Mutations at the interface of an antibody Fv and a BON domain-containing protein

The starting design is an antibody Fv that sits across a mostly helical face of its target, a BON domain-containing protein from a Gemmataceae bacterium. Every structure and every effect on binding described here is computed, with no measurement behind it.

Target sequence: MTLDTHECRIDPGCQEILDELEARVRNSLGGRLQDFRILRQDGCLILQGRATSYYVKQLAQHHVQACSELPVLANDIEVV

Starting design: VH: EVQLLESGGGLVQPGGSLRLSCAASGFTLSNFQMNWVRQAPGKGLEWVSSIRIFRGSTYYADSVKGRFTISRDNSKNTLYLQMNSLRAEDTAVYYCAGINYLLGMFVWGQGTTVTVSS VL: DIQMTQSPSSLSASVGDRVTITCRSSQRIQDFLNWYQQKPGKAPKLLIFVASGLQSGVPSRFRGSGSETDFTLTISGLQPEDSATYYCQQTFTKLLTFGGGTKVEIK

Folding the sequences together gives this model.
Amino acid sequence: MTLDTHECRIDPGCQEILDELEARVRNSLGGRLQDFRILRQDGCLILQGRATSYYVKQLAQHHVQACSELPVLANDIEVV
Amino acid sequence: EVQLLESGGGLVQPGGSLRLSCAASGFTLSNFQMNWVRQAPGKGLEWVSSIRIFRGSTYYADSVKGRFTISRDNSKNTLYLQMNSLRAEDTAVYYCAGINYLLGMFVWGQGTTVTVSS
Amino acid sequence: DIQMTQSPSSLSASVGDRVTITCRSSQRIQDFLNWYQQKPGKAPKLLIFVASGLQSGVPSRFRGSGSETDFTLTISGLQPEDSATYYCQQTFTKLLTFGGGTKVEIK
């Protein structure tokens, strides 16, 4: 067994947690954030969607980082 | 009404133990990132520990790692800080604080005082 | 570890003045910075989150700005009730480090 570095580990419960987090962000931000997605890539998270303001984009990232054990690699939410 | 209420502080000898409690009302504690923050007399704020929302991963300042344990009991809506091997340097007011960015809620308790002295 | 350096450590200003407090991080932290106000004997109160977001109920004379390593809290039109100690806090890493604080006194 080797020690993992910068790994965002895949775990069946982890995906279920990310799906719940995605749903909570969508429900809380409503129409201010459209098509919100949390993608897993190489053990990290990528955020996607369309936000009505920079603050909405950043609130989503801050909450995801406050909840998730996986690091956010990129915030690709577009401000429209 | 949203409130956090700390308890369990007191006077304890070096090497002793205390358990702090922080009861949440008006919101569900498990939906918040919960923190302990302390302030020594006449000093600034020092982050001590946090517990995350879903999996409850815990993090500690180096000054307390291995001696303090943060935990929560969701059925009692209560956060805890188990403090072992206490030192004089741990003397402080201990605040609990909860953060939820989506709700725009940042809640602080009024603090409980821990004094570590012979 | 990310170190947060606040300056000045204290200042004295008159009612109506524009006051500027700075916070510098040892690493780039995007906009993961909160500002708190603490009055003697009281718990801290959040003023600014996400570097520039004004918390509900906080007067608009408080403004946060900056990103990455250099952040500023500005109070435009200082009021007597703004006498307090102000703290920044980085929230970028799991070790939610506070700055050393800035005490603001009214002349």

Binder residues are marked HC for the heavy chain or LC for the light chain, and unmarked residues belong to the target. Numbering runs sequentially along each chain.

CDR-H2 covers one end of the site. HC Phe54 lies against Ile17, Glu20, Leu21, Arg24 and Cys67, with HC Ile53 also touching Cys67. HC Arg55 forms a salt bridge with Asp11, HC Ser57 hydrogen-bonds to Glu69, and HC Asn31 of CDR-H1 bonds to Arg24. In CDR-H3, HC Tyr101 rests on His62, His63 and Ala66, while HC Leu102 nestles among Val25, Ser28, Leu29 and His63. The light chain follows the helix from Tyr54 to Gln65, mixing hydrogen bonds with nonpolar contacts. This design is the first template, the running best on which each variant is built and against which it is judged.

HC Asn31Asp + HC Arg52Lys is predicted to be neutral. The aspartate turns the hydrogen bond to Arg24 into a salt bridge. In CDR-H2, where the arginine only grazes the stretch from Gln65 to Ser68, the lysine bonds to the backbone of Gln65 and Ser68 and leans on Ala66. Both changes look favorable, so the contacts do not explain the lack of gain. The template stays as it is.

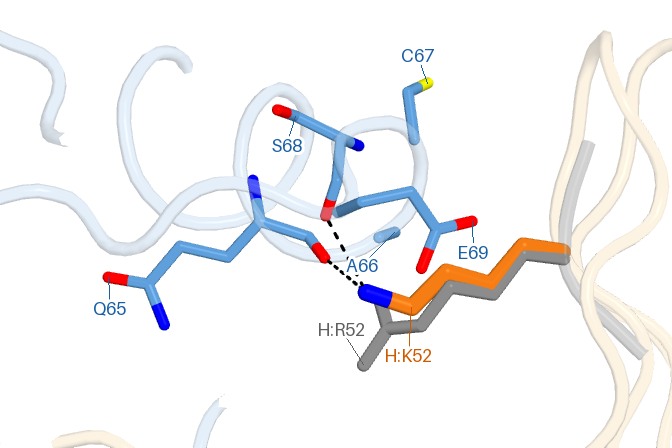
HC Arg52Lys is shown with the old side chain in gray, the new one in orange and target residues Gln65 to Glu69 in blue. In every panel, a dashed line is a polar contact in that particular model; the text counts only contacts that most of the models share.

HC Ile53Gly + HC Arg55Thr + LC Asp31Ser comes out far behind in the prediction. The Fv cannot be placed reliably, so only the old contacts offer clues. Glycine has no side chain to lay on Cys67, threonine has no charge to pair with Asp11, and serine may not reproduce the bonds from LC Asp31 in CDR-L1 to Tyr54 and Gln58. Any of these could contribute.

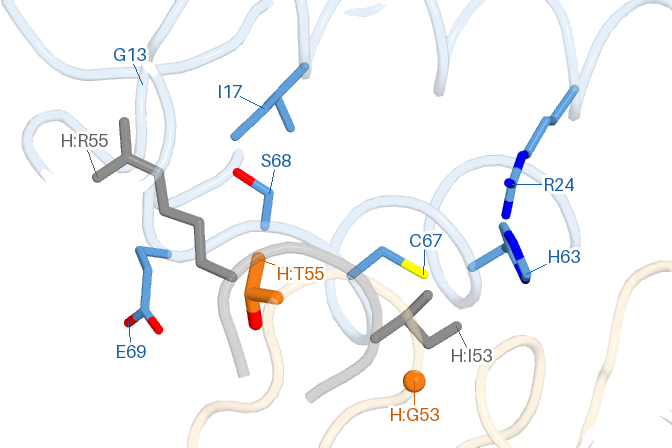
HC Arg55Thr and HC Ile53Gly are shown with target residues including Ile17, Cys67 and Glu69.

With HC Arg52Lys + LC Phe92Tyr, the design is about level with the template by the score. The lysine again finds the backbone of Gln65, while the CDR-L3 ring only brushes that residue, with or without a hydroxyl. Elsewhere, LC Gln30 loses its hydrogen bond to Gln61. The gain and loss may cancel, and neither mutation is kept.

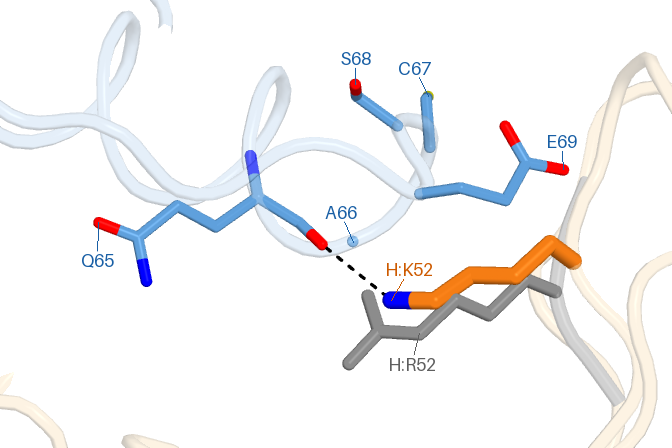
HC Arg52Lys is drawn beside the target segment from Gln65 to Glu69.

HC Asn31Asp + HC Ile53Pro comes out far ahead in the prediction and becomes the template. The salt bridge to Arg24 appears again, and proline keeps the contact with Cys67. HC Arg52 now touches Ala66 and HC Tyr101 reaches Leu59, although HC Phe54 lets go of Cys67 and LC Val50 of Gln58. Proline restricts the backbone and may hold CDR-H2 in a suitable shape. The aspartate's earlier appearance in a neutral pair hints that the proline matters, but neither mutation is tested alone.

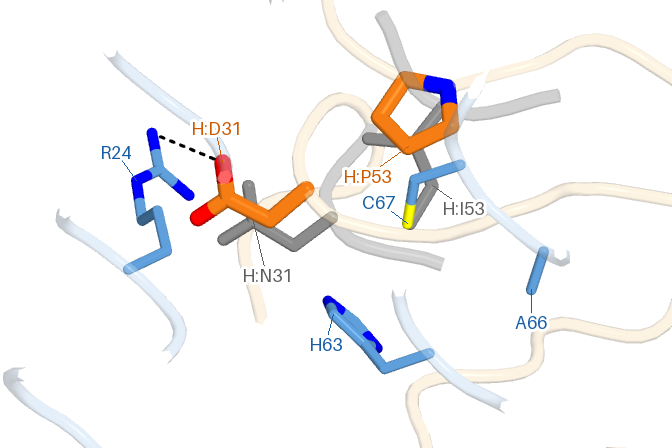
HC Ile53Pro and HC Asn31Asp appear with target Arg24, His63, Ala66 and Cys67.

HC Leu29Ile + HC Gln33Leu + HC Gly104Glu is expected to help, and all three mutations enter the template. In CDR-H1, neither side chain at HC 29 makes a lasting target contact, and HC 33 trades a hydrogen bond to the Ala66 backbone for a glancing touch. In CDR-H3, the glutamate bonds to Tyr55 from a position that had no steady partner. HC Phe54 regains Cys67, HC Arg52 shifts its packing from Ala66 to Ser68, and LC Lys94 loses a bond to the Glu69 backbone. The link to Tyr55 is the most visible gain, though the CDR-H1 changes could also act through loop shape.

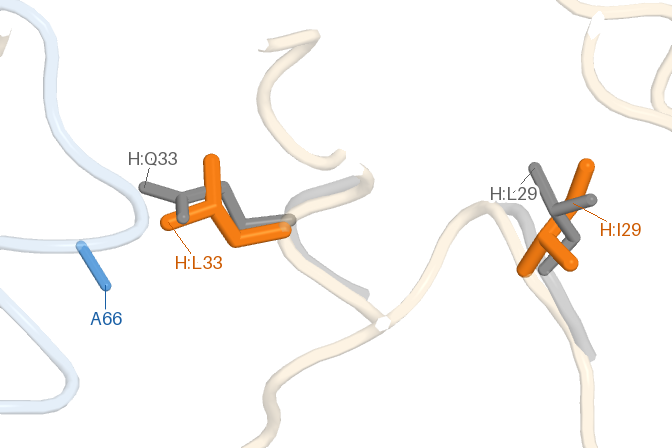
HC Gln33Leu and HC Leu29Ile are shown with target Ala66.

LC Gln30Glu + LC Phe92Asn is inferior by the score and is dropped. LC Gln30 hydrogen-bonds to Gln61, which the glutamate hardly reaches. In this template the backbone of LC Phe92 bonds to Gln65, and that bond also disappears, perhaps because the ring helps position CDR-L3. Both mutations thus loosen polar ties to the same target helix.

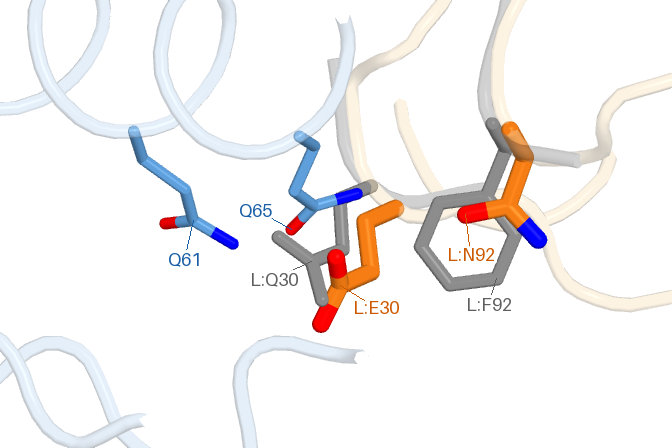
LC Gln30Glu and LC Phe92Asn are drawn with target Gln61 and Gln65.

HC Ser57Asn + HC Tyr101Gln + HC Leu102Asn is predicted to be strongly deleterious, and it yields no trustworthy model of the complex. In the template, the two CDR-H3 side chains cover a largely nonpolar surface that includes Val25, Leu29, Leu59 and Ala66. Amides are costly to bury without hydrogen-bond partners, so they probably suit it poorly. Disturbing the bond from HC Ser57 to Glu69 may add to the cost.

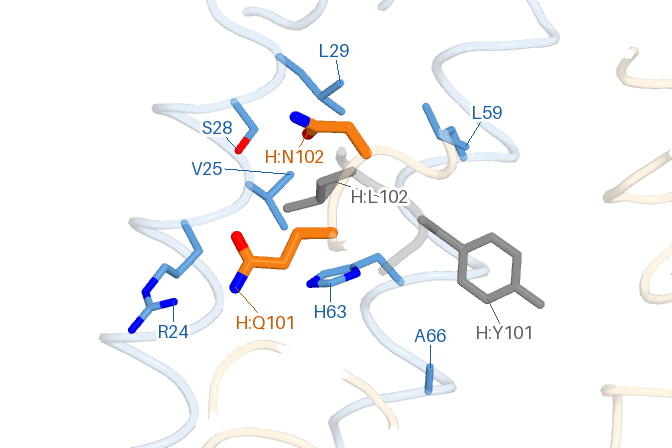
HC Leu102Asn and HC Tyr101Gln are laid onto the template's pose, near target Val25, Leu29, Leu59 and His63.

HC Leu33Ile + HC Tyr59Arg + HC Leu102Glu is expected to hurt badly, and again the placement of the Fv is uncertain. HC Leu33 and HC Tyr59 only skim Ala66 and Glu69 respectively, whereas HC Leu102 is closely surrounded. A carboxylate beside Val25 and Leu29 is the likeliest problem, although the other mutations cannot be excluded.

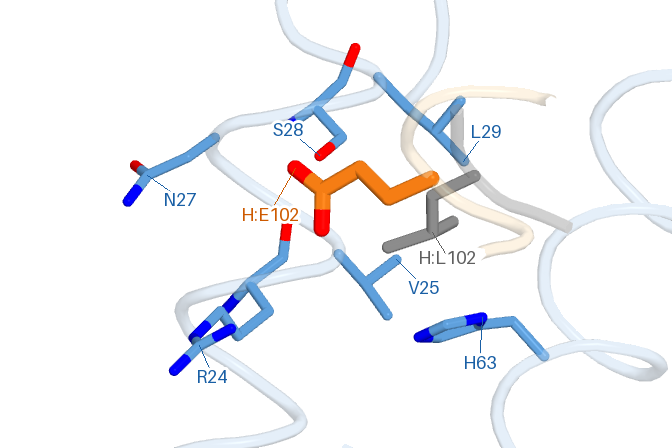
HC Leu102Glu is superimposed on the template's pose, among target Arg24, Val25, Ser28, Leu29 and His63.

The prediction puts HC Asp31Arg + LC Asp31Thr behind the template. The arginine still touches Arg24, but two positive charges now sit where the salt bridge was, and HC Phe54 loses Leu21. The threonine keeps the bond to Gln58 and the one from its own backbone to His62, while giving up packing on Gln58 and the side-chain bond to His62. Charge repulsion and a thinner light-chain contact are both plausible causes.

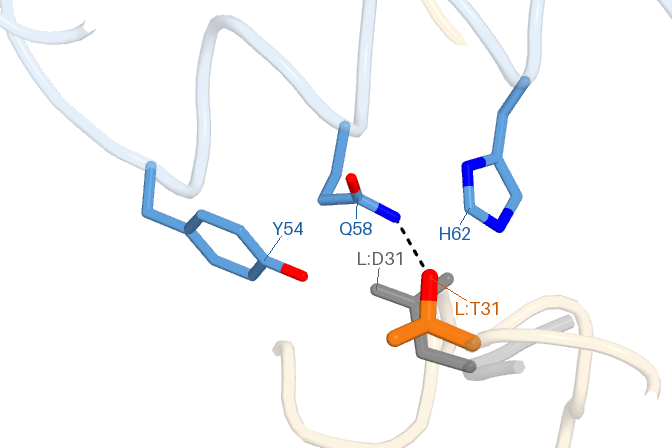
LC Asp31Thr is shown with target Tyr54, Gln58 and His62.

By the score, HC Leu102Tyr + LC Phe49Ile is far inferior. The Fv adopts a different pose, in which the tyrosine lies against Arg32 and Leu59, away from the leucine's partners, and bonds through its backbone to Arg32. At framework position LC 49, isoleucine keeps the contact with Tyr55 but loses Leu59. The tyrosine may be too bulky for the space by Val25 and Leu29, which would make size matter there as well as polarity.

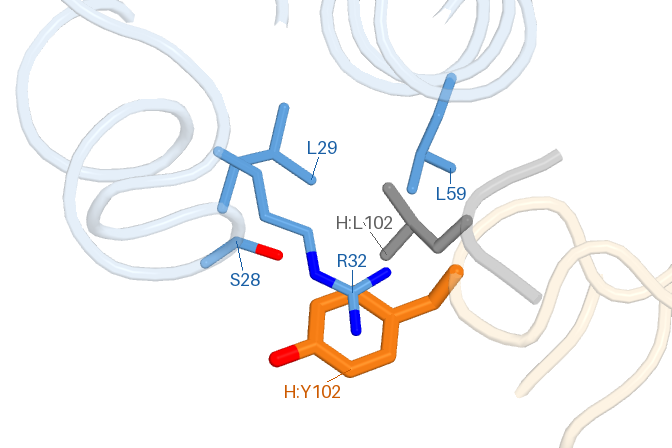
HC Leu102Tyr is shown with the old binder laid onto the new pose, beside target Ser28, Leu29, Arg32 and Leu59.

HC Arg52Gly + HC Pro53Lys + HC Arg55Val falls far behind in the prediction, with no dependable pose to inspect. In the template, HC Arg52 bonds to the backbone of Gln65, Ala66 and Ser68, HC Pro53 sits on Cys67, and HC Arg55 pairs with Asp11 and bonds to the Gly13 backbone. Glycine and valine cannot supply those side-chain bonds, and lysine lacks the proline's rigidity, so CDR-H2 probably loses much of its hold.

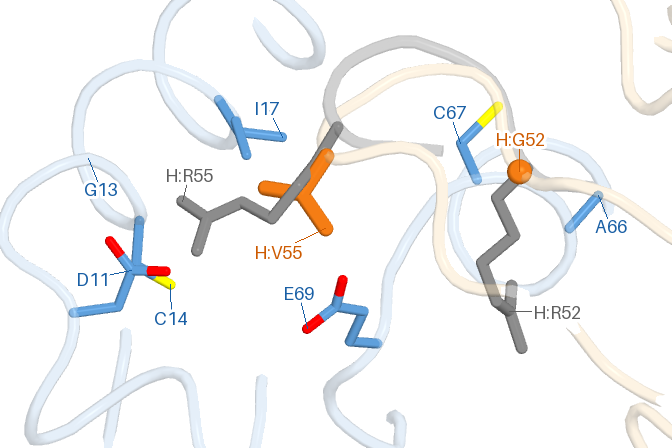
HC Arg55Val and HC Arg52Gly are placed on the template's pose, with target Asp11, Gly13, Ile17, Ala66 and Cys67.

HC Phe54Asn + HC Arg55Lys is predicted to be deleterious. The asparagine makes no stable contact where the ring spanned Ile17, Glu20, Leu21, Arg24 and Cys67. The lysine stays on Ile17 but loses both Asp11 and Gly13, suggesting that arginine's reach and branched head matter beyond its charge. HC Glu104 gains packing against Tyr55 and Leu59, apparently too little to compensate.

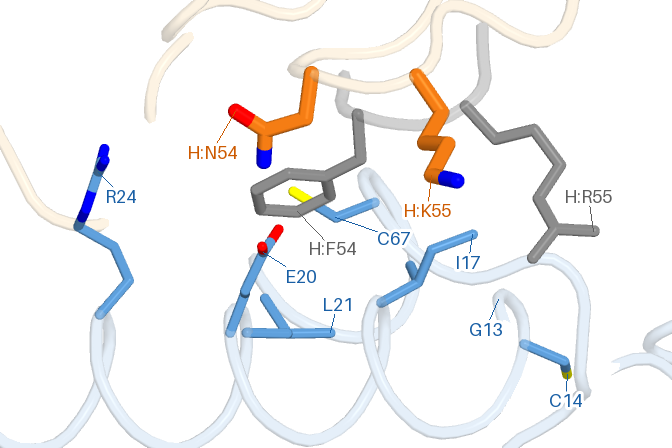
HC Arg55Lys and HC Phe54Asn appear with target Gly13, Ile17, Glu20, Leu21, Arg24 and Cys67.

HC Arg52Tyr + LC Phe32Thr is expected to hurt a great deal. The tyrosine rests on Ala66 and Cys67 but makes none of the arginine's bonds to the target backbone. In CDR-L1, the phenylalanine covers Gln61, His62 and Gln65, of which threonine reaches only His62. Neighboring LC Asp31 gains a bond to Tyr54 but loses its Gln58 packing and its backbone bond to His62, and HC Leu33 settles against Ala66. The losses on the two chains presumably outweigh these gains.

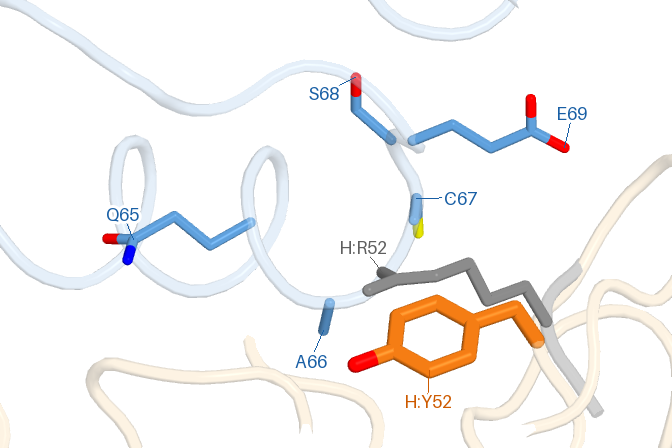
HC Arg52Tyr is drawn against target residues Gln65 to Glu69.

HC Arg52Lys + LC Gly53Ala is predicted to be beneficial and becomes the template. The lysine retains the bonds to the backbone of Gln65 and Ser68, and now packs against Ala66 instead of bonding to it. In CDR-L2, the alanine meets Tyr55, where glycine had no steady contact. Since the lysine appears in two neutral variants, the added methyl group is a tempting explanation, but those variants have a different template and the credit remains shared.

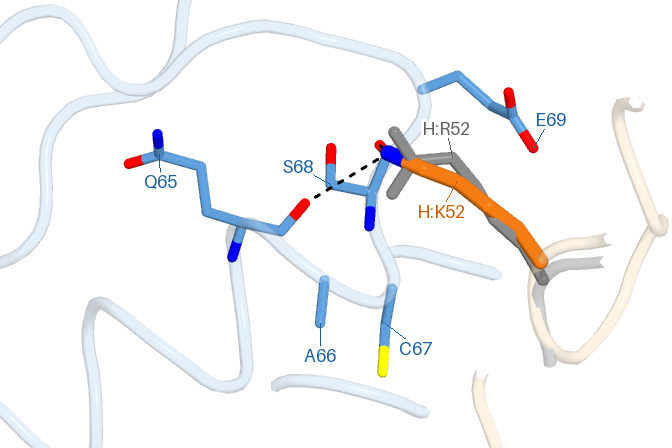
HC Arg52Lys is shown with target Gln65, Ala66, Cys67, Ser68 and Glu69.

HC Leu33Tyr + HC Pro53Ile comes out behind in the prediction and is not kept. The tyrosine makes fuller contact with Ala66, and isoleucine touches Cys67 as proline does. HC Ser57 gains packing on Glu69, but HC Tyr59 loses a hydrogen bond to it, and LC Asp31 loses its backbone bond to His62. Contacts at the mutated positions do not explain the result. It fits a role for proline in shaping the loop, though the larger ring could also shift the interface.

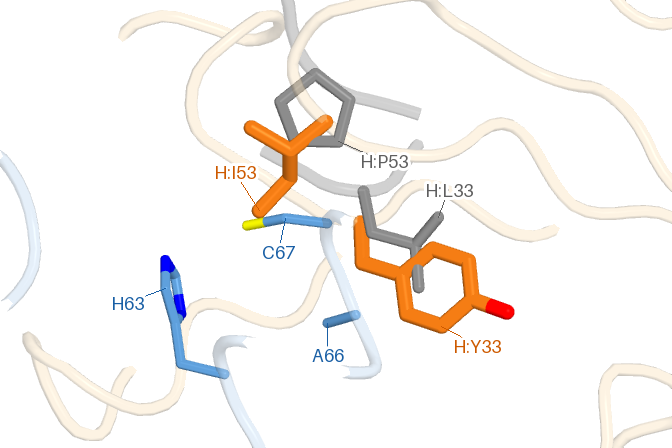
HC Pro53Ile and HC Leu33Tyr are drawn with target His63, Ala66 and Cys67.

The best design overall carries HC Leu29Ile + HC Asn31Asp + HC Gln33Leu + HC Arg52Lys + HC Ile53Pro + HC Gly104Glu + LC Gly53Ala. It comes out far ahead of the start in the prediction, and its interface is modelled with confidence.

Final design: VH: EVQLLESGGGLVQPGGSLRLSCAASGFTISDFLMNWVRQAPGKGLEWVSSIKPFRGSTYYADSVKGRFTISRDNSKNTLYLQMNSLRAEDTAVYYCAGINYLLEMFVWGQGTTVTVSS VL: DIQMTQSPSSLSASVGDRVTITCRSSQRIQDFLNWYQQKPGKAPKLLIFVASALQSGVPSRFRGSGSETDFTLTISGLQPEDSATYYCQQTFTKLLTFGGGTKVEIK

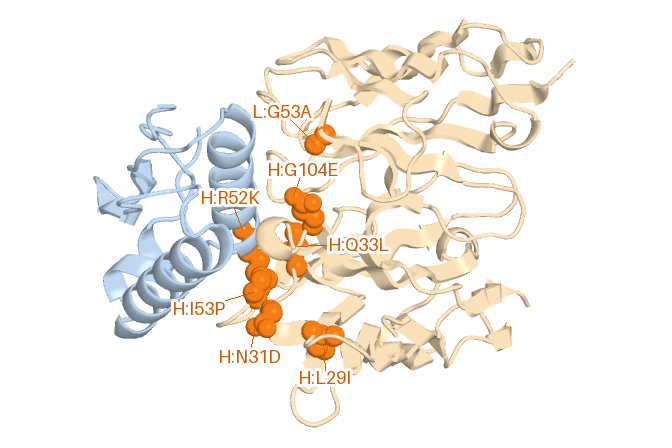
The final complex is shown with the target in pale blue, the binder in pale orange and the side chains that differ from the start as orange spheres.

Since the mutations come in groups, the preference at any one position is an inference. The predictions favor a nonpolar core, with leucine at HC 102 against Val25 and Leu29, an aromatic ring at HC 54 over Ile17 and Leu21, and aromatics at HC 101 and LC 32 around His62. At the rim they favor matched charges, with aspartate at HC 31 for Arg24 and arginine at HC 55 for Asp11. HC 52 does best as lysine or arginine, donating bonds to the target backbone, with proline beside it at HC 53. LC Gln30 and LC Asp31 supply hydrogen bonds to Gln61, Gln58 and His62, while glutamate at HC 104 and alanine at LC 53 engage Tyr55. The predictions disfavor polar, charged or bulky replacements at HC 102, a positive charge facing Arg24, smaller side chains in place of the interface aromatics, and removal of the long basic side chains of CDR-H2.